# Antibody side chains at an acidic, helical site

The target is a beta-catenin-like protein 1 N-terminal domain-containing protein from Pentapetalae, possibly one domain of it: MLSFAFGVIPVSKKNKKKGFKEELEERLISLIASLFGGILRGSRRERLLIKFVEHECEKIDRLMELYMRYSNRVKAETERLNDIELDDLEMDEEEKYNRKLDSGLYTLQLIAVILGHLWTSEHPQMRARIELLLKQNKLSRKDVKDVLQEYHGNVGDLEGPEEKERAQSKIQKFISAF

The starting binder is an antibody Fv: VH: QVQLVQSGAEVKKPGASVKVSCKASGYISIFSLIHWVRQAPGQGLEYMGWIRRFFGNTNYAQKFQGRVTMTRDTSISTVYMEVRRLRSDDTAVYYCATVYDGNVVWGQGTLVTVSS VL: DIVMTQSPSSLSASVGDRVTITCRASQNIGKYLHWYQHEPGKAPKLLIYAAGRLAGGVTSRFSGSGSGTDFTLTISTLQPEDFATYYCLQKENGVWTFGGGTKVDIK

Co-folded model of the target and the binder:
Amino acid sequence: MLSFAFGVIPVSKKNKKKGFKEELEERLISLIASLFGGILRGSRRERLLIKFVEHECEKIDRLMELYMRYSNRVKAETERLNDIELDDLEMDEEEKYNRKLDSGLYTLQLIAVILGHLWTSEHPQMRARIELLLKQNKLSRKDVKDVLQEYHGNVGDLEGPEEKERAQSKIQKFISAF
Amino acid sequence: QVQLVQSGAEVKKPGASVKVSCKASGYISIFSLIHWVRQAPGQGLEYMGWIRRFFGNTNYAQKFQGRVTMTRDTSISTVYMEVRRLRSDDTAVYYCATVYDGNVVWGQGTLVTVSS
Amino acid sequence: DIVMTQSPSSLSASVGDRVTITCRASQNIGKYLHWYQHEPGKAPKLLIYAAGRLAGGVTSRFSGSGSGTDFTLTISTLQPEDFATYYCLQKENGVWTFGGGTKVDIK
């Protein structure tokens, strides 16, 4: 058979490819993104933002480490998919995207959303730290903007069209501010 | 081992709506697209659009814009396709499909009959 | 939007005949053209992908060729099980476009 290899969302045995620590990190990233999305202003939002300034922006440093980890996983998967095409096998673009999402692109998109919230909060300390860490990793704000643009396209209207529009507008605001 | 299992046949009157389910089983990405295709009696295959499972975003073929709604329930690995304001020319077999392992896995089809 | 024009819309042939079906895209689609066989009451079956690659489990009587805008499906020696309707399919950005179909009937 000359079919493409395709990443399948694992049943119980394939779910064990992820370690316990990795699963917790992905859940924490998702929780943080949800908190920022649900806490729009007020003292609760400021308490959340302050966590990213505390201890010389320790949590921003951690967030950028995770960003790089998932970015590198997506790069590795992209290279693997390109190697398949070099063997004169056509891979469906839909399958390629699904495999990138499974490899870590979804989590990378969530991290970019968190960075968007931090950047648009306009705390100079956080902006300076994010900019520094991007440069140290040979990235730019454009790299984050590109990830956010892709996430913008993935937003569905399952919570209704008004909620979809609000979510997409927020993501566009992040993209514009970077 | 990847299967798409659809809901059973339906008979509807003009003006009503129909909602067809498609349940994915086996190893399929939660991010995969589920495509919908129909075939009216004596006609060719007609593309209706897609829904991406996890995100729930959709893309509808222009002919079906405004009449078709696709939704999903990730807890039971199921997507739904609804056609509103049914007409007699909506009588067709409706298929769900997904790209898997370089091929396309098809559901078994759901006959929807619209008669007055 | 891409339009896929398939010809002929139908044909009559005898067992043993060589059958040729064409599909034309309204714009260049490279080699991203697929051929399906469809029998009423069954799900469509992939025959050829990427213009000329034979799908797994498909007999070598089927072959495909072409690139750009003009594509051909050939059945070298028609068999009784080959009487069906054949569709070309193009995929772009997740959206599928089918040709109008070619019904192959027994003469």

HC and LC mark the binder's heavy and light chains, each numbered sequentially. No experiment stands behind these structures and outcomes; all are predictions.

The site runs from an acidic target loop (Asp88, Glu90, Asp92) through helical Glu94, Glu95 and Asn98 to a greasier patch at Leu101 and Tyr106, with Asn154 and the loop through Leu158 alongside. Initially, the LC meets the acidic loop, CDR-H3 lies by the helical glutamates, and phenylalanines from CDR-H1 and CDR-H2 cover the patch. Each design is made from, and compared with, the best so far, called the parent sequence.

## Design 1

Let's talk about HC Ile28 to Leu. It is predicted to hurt binding badly. HC Ile28, in CDR-H1, has no steady target contact, yet with leucine the complex cannot be modelled reliably. Contacts do not explain this; perhaps isoleucine's branch near the backbone helps shape the loop. Isoleucine stays.

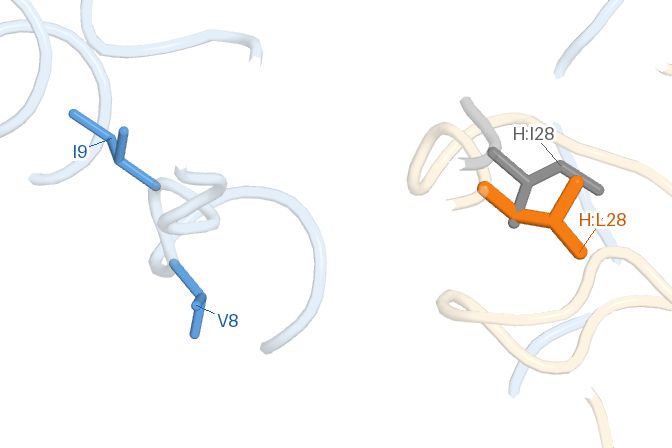
HC Ile28 to Leu near target Val8 and Ile9, with the old side chain gray, the new one orange and target residues blue. The close-ups each come from a single predicted structure, whose polar contacts are dashed; the text goes by what most predictions agree on, which may be fewer bonds.

## Design 2

With HC Phe55 to Pro, the predicted association deteriorates. The CDR-H2 phenylalanine rests against target Leu101, Tyr106 and Asn154, whereas proline only grazes target Gly156 and Leu158. Other contacts rearrange, and LC Arg53 loses its salt bridge to target Asp88. Proline probably lacks the reach to cover the patch, and the parent sequence stands.

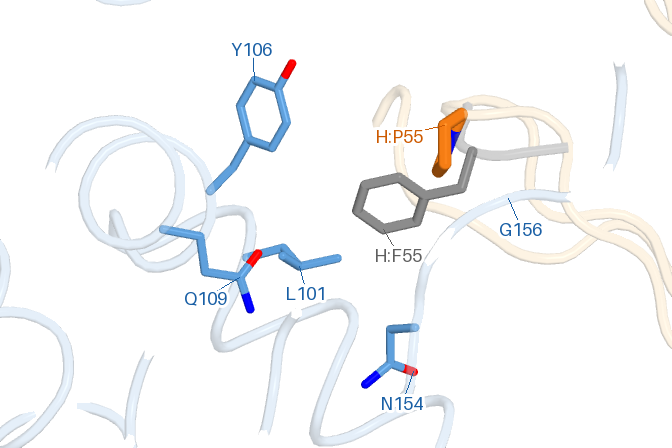
HC Phe55 to Pro with target Leu101, Tyr106, Gln109, Asn154 and Gly156.

## Design 3

With LC Tyr32 to Asn, the binder likely ranks alongside the parent sequence. The CDR-L1 tyrosine leans on target Glu90, while asparagine finds no lasting partner. That contact appears dispensable, but removing it gains nothing, so tyrosine remains.

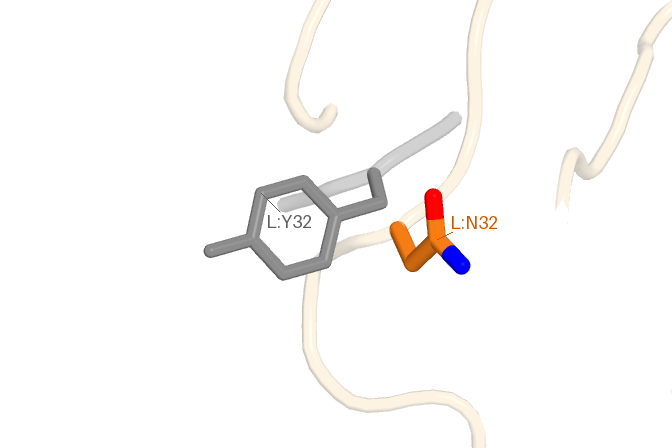
LC Tyr32 to Asn, with the old binder laid onto the new pose and no target residue close enough to draw.

## Design 4

The set HC Tyr27 to Arg, HC Ser32 to Thr, HC Phe55 to Tyr and LC Gly94 to Asn is predicted to outperform the parent sequence.

The pose shifts. HC Tyr55 keeps the phenylalanine's contacts, adds target Tyr151 and hydrogen-bonds to target Gln109, as suits a ring with a polar tip. HC Thr32 hydrogen-bonds to target Asn98, which serine only brushes. Less attractively, HC Arg27 trades packing on target Val11 for a position near like-charged target Lys16. LC Asn94, like glycine, merely skims target Glu94. No substitution can take sole credit, and all four enter the parent sequence.

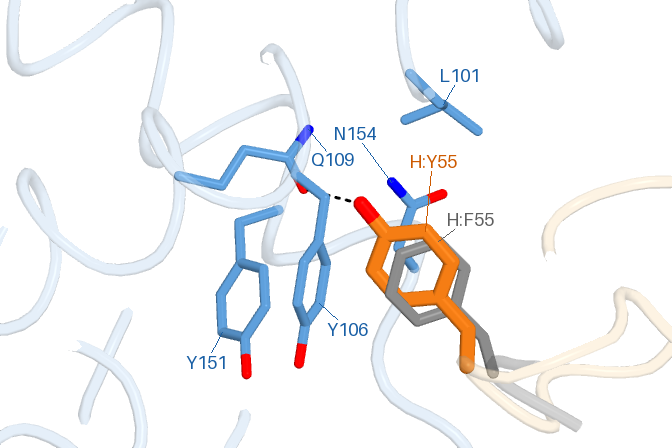
HC Phe55 to Tyr with target Leu101, Tyr106, Gln109, Tyr151 and Asn154.

## Design 5

HC Val99 to Ser seems not to matter for predicted binding. This CDR-H3 valine sits against target Asp92, Glu94 and Glu95; serine instead hydrogen-bonds to the first two. The new bonds may simply offset the lost packing, especially as water competes for such polar groups. Valine is retained.

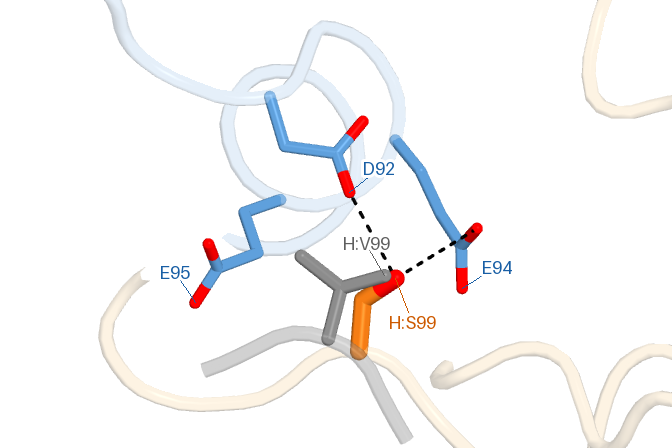
HC Val99 to Ser with target Asp92, Glu94 and Glu95.

## Design 6

With HC Ser29 to Ile, HC Phe31 to Leu, HC Asp101 to Leu and LC Arg53 to Lys, computed affinity falls sharply.

No dependable pose emerges. In the parent sequence, HC Ser29 hydrogen-bonds to target Asp102, HC Phe31 covers target Leu101, Asp102 and Tyr106, the HC Asp101 backbone bonds to target Glu95, and LC Arg53 pairs with target Asp88. Losing a hydroxyl or an aromatic face could matter, but the effects cannot be separated. None of the four is kept.

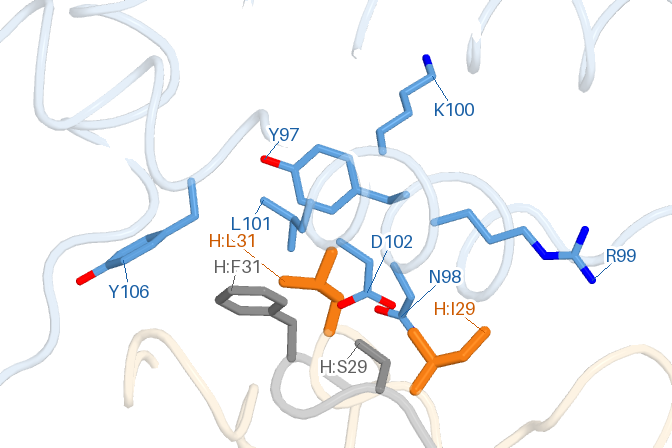
HC Phe31 to Leu and HC Ser29 to Ile, laid onto the earlier pose near target Asn98, Leu101, Asp102 and Tyr106.

## Design 7

Let's talk about HC Thr32 to Ala, HC Leu33 to Lys, HC Phe54 to Leu and HC Tyr100 to Gly. Together they are expected to hurt binding severely.

The complex has no trustworthy placement. Alanine cannot reproduce the threonine's bond to target Asn98. The other original residues touch target Glu94, Tyr106 and, faintly, Glu95, respectively. Lysine near a glutamate looks appealing, but charge matching does not rescue this set, and the culprit is unknown. The parent sequence stands.

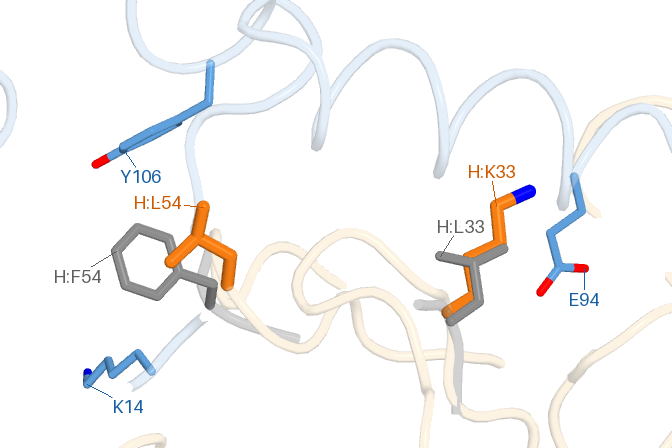
HC Leu33 to Lys and HC Phe54 to Leu, laid onto the earlier pose with target Lys14, Glu94 and Tyr106.

## Design 8

With HC Phe31 to Asn, the modelled association deteriorates greatly. The ring normally spans target Leu101, Asp102 and Tyr106, and the asparagine variant yields no convincing pose. A small polar amide is probably a poor cover for this largely nonpolar surface. Phenylalanine stays.

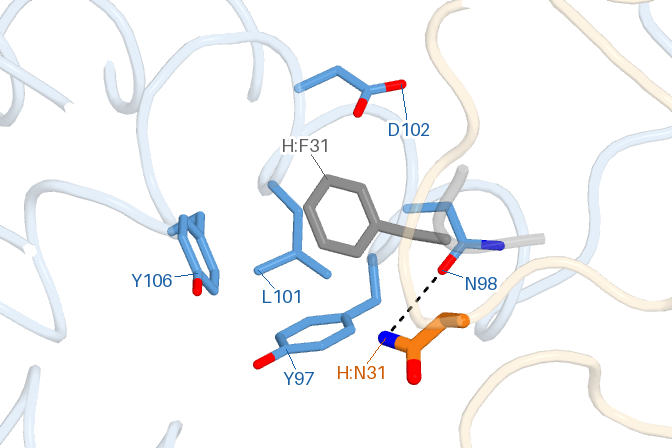
HC Phe31 to Asn with target Tyr97, Asn98, Leu101, Asp102 and Tyr106.

## Design 9

With HC Thr32 to Ser, HC Leu33 to Asn, HC Tyr55 to Phe and HC Asp101 to Asn, the binder likely ranks below the parent sequence.

The two reversions give up the hydrogen bonds to target Asn98 and Gln109 and the packing on target Tyr151. HC Asn33 still touches target Glu94, and HC Asn101 preserves the backbone bond to target Glu95. This fits a useful role for HC Thr32 or Tyr55 without isolating either. The set is dropped.

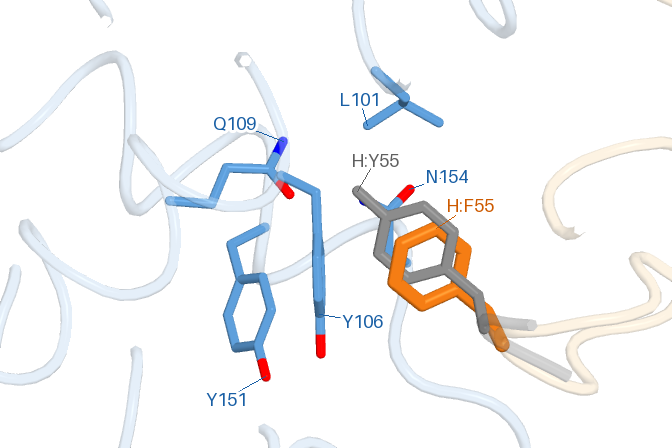
HC Tyr55 to Phe with target Leu101, Tyr106, Gln109, Tyr151 and Asn154.

## Design 10

The set HC Arg52 to Asn, HC Phe54 to Ser, HC Tyr100 to Ile and LC Lys91 to His is predicted to fall far short of the parent sequence.

Its pose is unresolved. HC Arg52 ordinarily lies along target Tyr97 and Leu101 and hydrogen-bonds to target Asn98, while LC Lys91 forms a salt bridge with target Asp92. Removing these positive charges from an acidic site is a plausible cause, though the residues meeting target Tyr106 and Glu95 change too. Nothing carries forward.

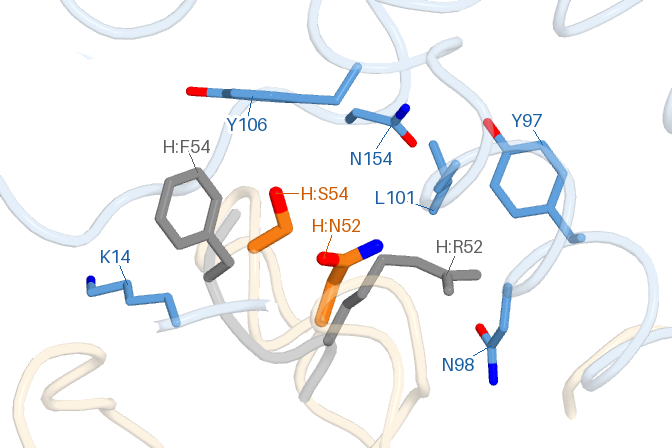
HC Arg52 to Asn and HC Phe54 to Ser, laid onto the earlier pose near target Tyr97, Asn98, Leu101 and Tyr106.

## Design 11

HC Ser29 to Gly seems to hurt predicted binding a great deal. Serine hydrogen-bonds to target Asp102; with glycine, the binder has no reliable placement. Glycine both removes the hydroxyl and may loosen CDR-H1, so the missing bond need not be the whole explanation. Serine remains.

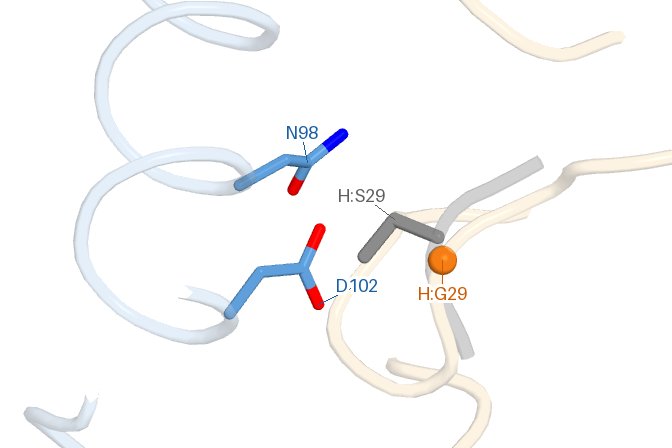
HC Ser29 to Gly, laid onto the earlier pose with target Asn98 and Asp102.

## Design 12

The HC Asn57 to Lys variant's predicted affinity decreases steeply. Lysine retains this CDR-H2 position's packing on target Asn154 and hydrogen-bonds to the target Gly153 backbone. However, the pose shifts, separating HC Tyr55 from target Tyr151 and breaking the salt bridge between LC Arg53 and target Asp88. The local gain apparently costs more elsewhere, so asparagine stays.

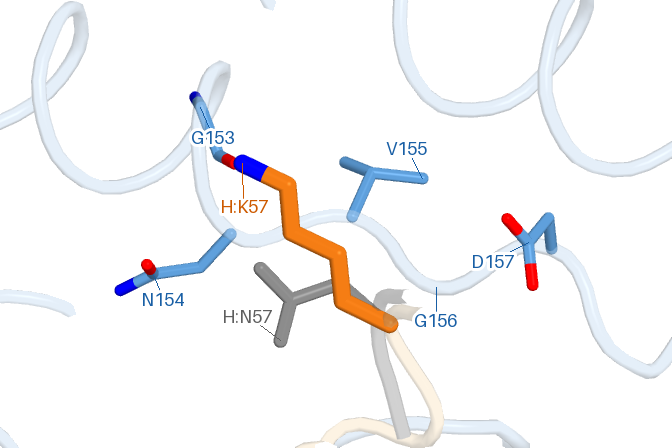
HC Asn57 to Lys beside target Gly153 through Asp157.

## Design 13

Let's talk about HC Asn57 to Arg. It is predicted to weaken binding greatly. Where asparagine nestles against target Asn154, arginine gives no credible complex. Together with the lysine result, this suggests that long, positive side chains fit poorly here, despite the site's acidity. The parent sequence is unchanged.

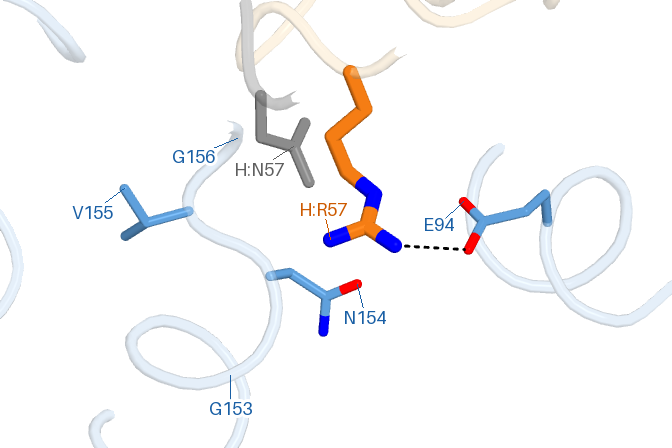
HC Asn57 to Arg with target Glu94 and Gly153 through Gly156.

## Design 14

With HC Phe54 to Ala, the predicted association improves. Alanine still touches target Tyr106, and in a shifted pose HC Tyr55 gains a hydrogen bond to target Asn154. Meanwhile, HC Ser29 and Thr32 lose their bonds to target Asp102 and Asn98, and HC Val99 leaves target Asp92, so those contacts are not essential in this pose. Removing bulk may let CDR-H2 settle more comfortably. HC Ala54 joins the parent sequence.

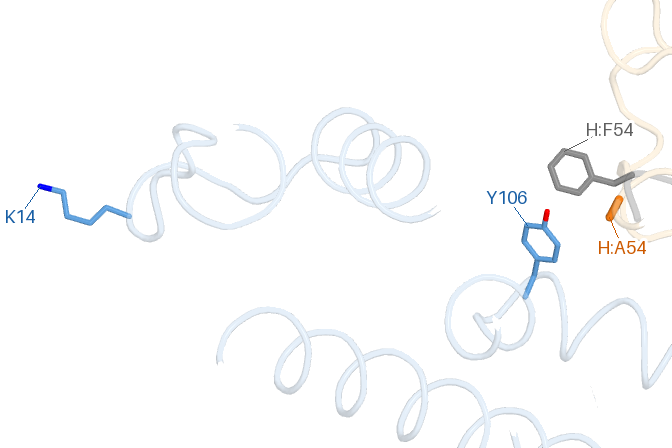
HC Phe54 to Ala with target Lys14 and Tyr106.

## Design 15

With HC Thr32 to Ser, HC Ala54 to Phe, HC Tyr55 to Phe and HC Asn57 to Phe, the binder likely ranks far below the parent sequence.

HC Phe55 keeps target Leu101 and Tyr106 but loses target Tyr151 and the bonds to target Gln109 and Asn154. HC Phe57 meets target Val155 and Gly156 instead of Asn154, while HC Ser32 and Phe54 keep their predecessors' contacts. The shifted pose gains bonds to target Asp102 and Asp157 but parts HC Arg72 from target Leu158. CDR-H2 may be too bulky and insufficiently polar; the set is discarded.

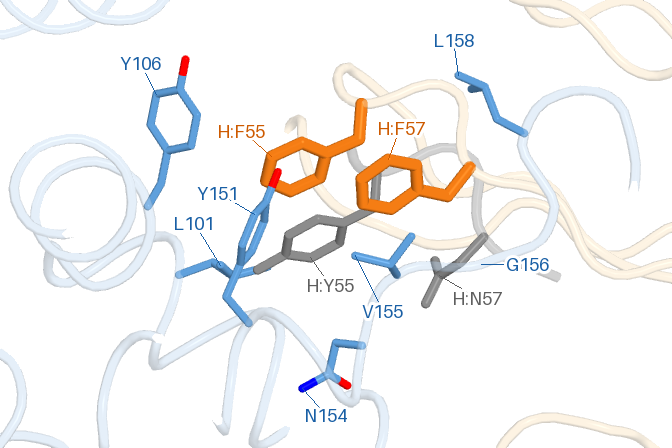
HC Tyr55 to Phe and HC Asn57 to Phe near target Leu101, Tyr106, Tyr151, Asn154, Val155 and Gly156.

## Design 16

The substitution HC Ile51 to Met is predicted to outperform the parent sequence. Isoleucine has no steady target contact, and methionine only just reaches target Leu158. Elsewhere, HC Gly56 gains a backbone-to-backbone hydrogen bond with target Asp157, and LC Arg53 packs against target Asp88. The benefit may be indirect, with flexible methionine helping CDR-H2 meet the target loop. It enters the parent sequence.

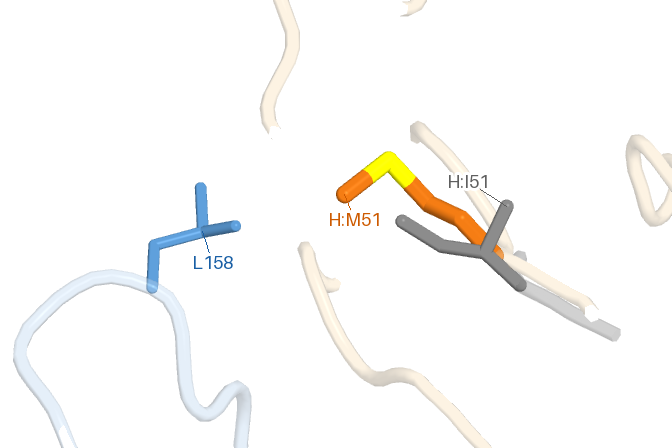
HC Ile51 to Met with target Leu158.

## Design 17

The combination of HC Thr32 to Ser, HC His35 to Asn, HC Arg52 to Tyr and HC Ala54 to Phe seems very damaging to predicted binding.

The binder adopts a different pose. HC Asn35 lacks histidine's bond to target Glu94, and HC Tyr52 meets target Lys75 and Thr78 instead of Tyr97, Asn98 and Leu101. HC Phe54 lies on target Val147 rather than Tyr106, and HC Ser32 grazes target Thr78. Losing the histidine and arginine may unmoor the binder, although neither is tested alone. The parent sequence stands.

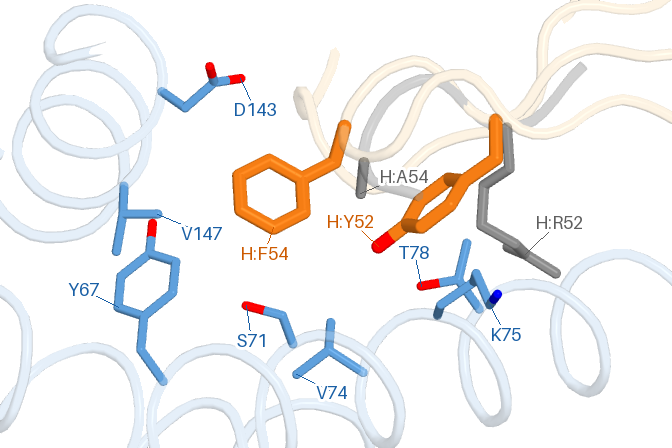
HC Arg52 to Tyr and HC Ala54 to Phe near target Lys75, Thr78 and Val147, with the old binder laid onto the new pose.

## What this target wants

Design 16 is the best overall, with a confidently modelled interface and predicted binding far better than the start. It carries HC Arg27, Thr32, Met51, Ala54 and Tyr55, plus LC Asn94: VH: QVQLVQSGAEVKKPGASVKVSCKASGRISIFTLIHWVRQAPGQGLEYMGWMRRAYGNTNYAQKFQGRVTMTRDTSISTVYMEVRRLRSDDTAVYYCATVYDGNVVWGQGTLVTVSS VL: DIVMTQSPSSLSASVGDRVTITCRASQNIGKYLHWYQHEPGKAPKLLIYAAGRLAGGVTSRFSGSGSGTDFTLTISTLQPEDFATYYCLQKENNVWTFGGGTKVDIK

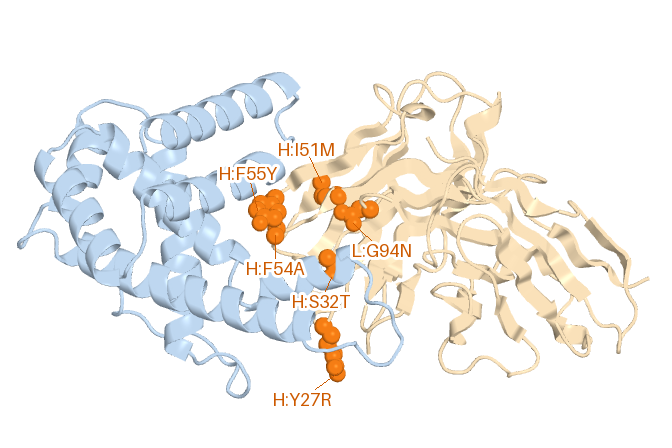
The final complex, with the target pale blue, the binder pale orange and side chains that differ from the start as orange spheres.

The predictions favor aromatic cover for target Leu101 and Tyr106, supplied by HC Phe31 and Tyr55, whose hydroxyl can also reach polar neighbours such as target Gln109. Around that tyrosine, they prefer small alanine at HC 54, compact asparagine at HC 57 and methionine at HC 51, with HC Gly56 and Thr58 bonding to target Asp157.

The best models also keep hydrogen-bond donors and positive charges in particular places: HC His35 at target Glu94, HC Arg52 at target Asn98, LC Arg53 at target Asp88 and LC Lys91 at target Asp92. Evidence for these comes from contacts and combined substitutions only. LC 32 tolerates asparagine, and HC 99 tolerates serine.

The predictions argue against asparagine at HC 31, proline at HC 55, a return to phenylalanine at HC 54, and long, positive side chains at HC 57. They also favor leaving HC Ile28 and Ser29 alone, since residues with little direct contact may still support the loop that binds.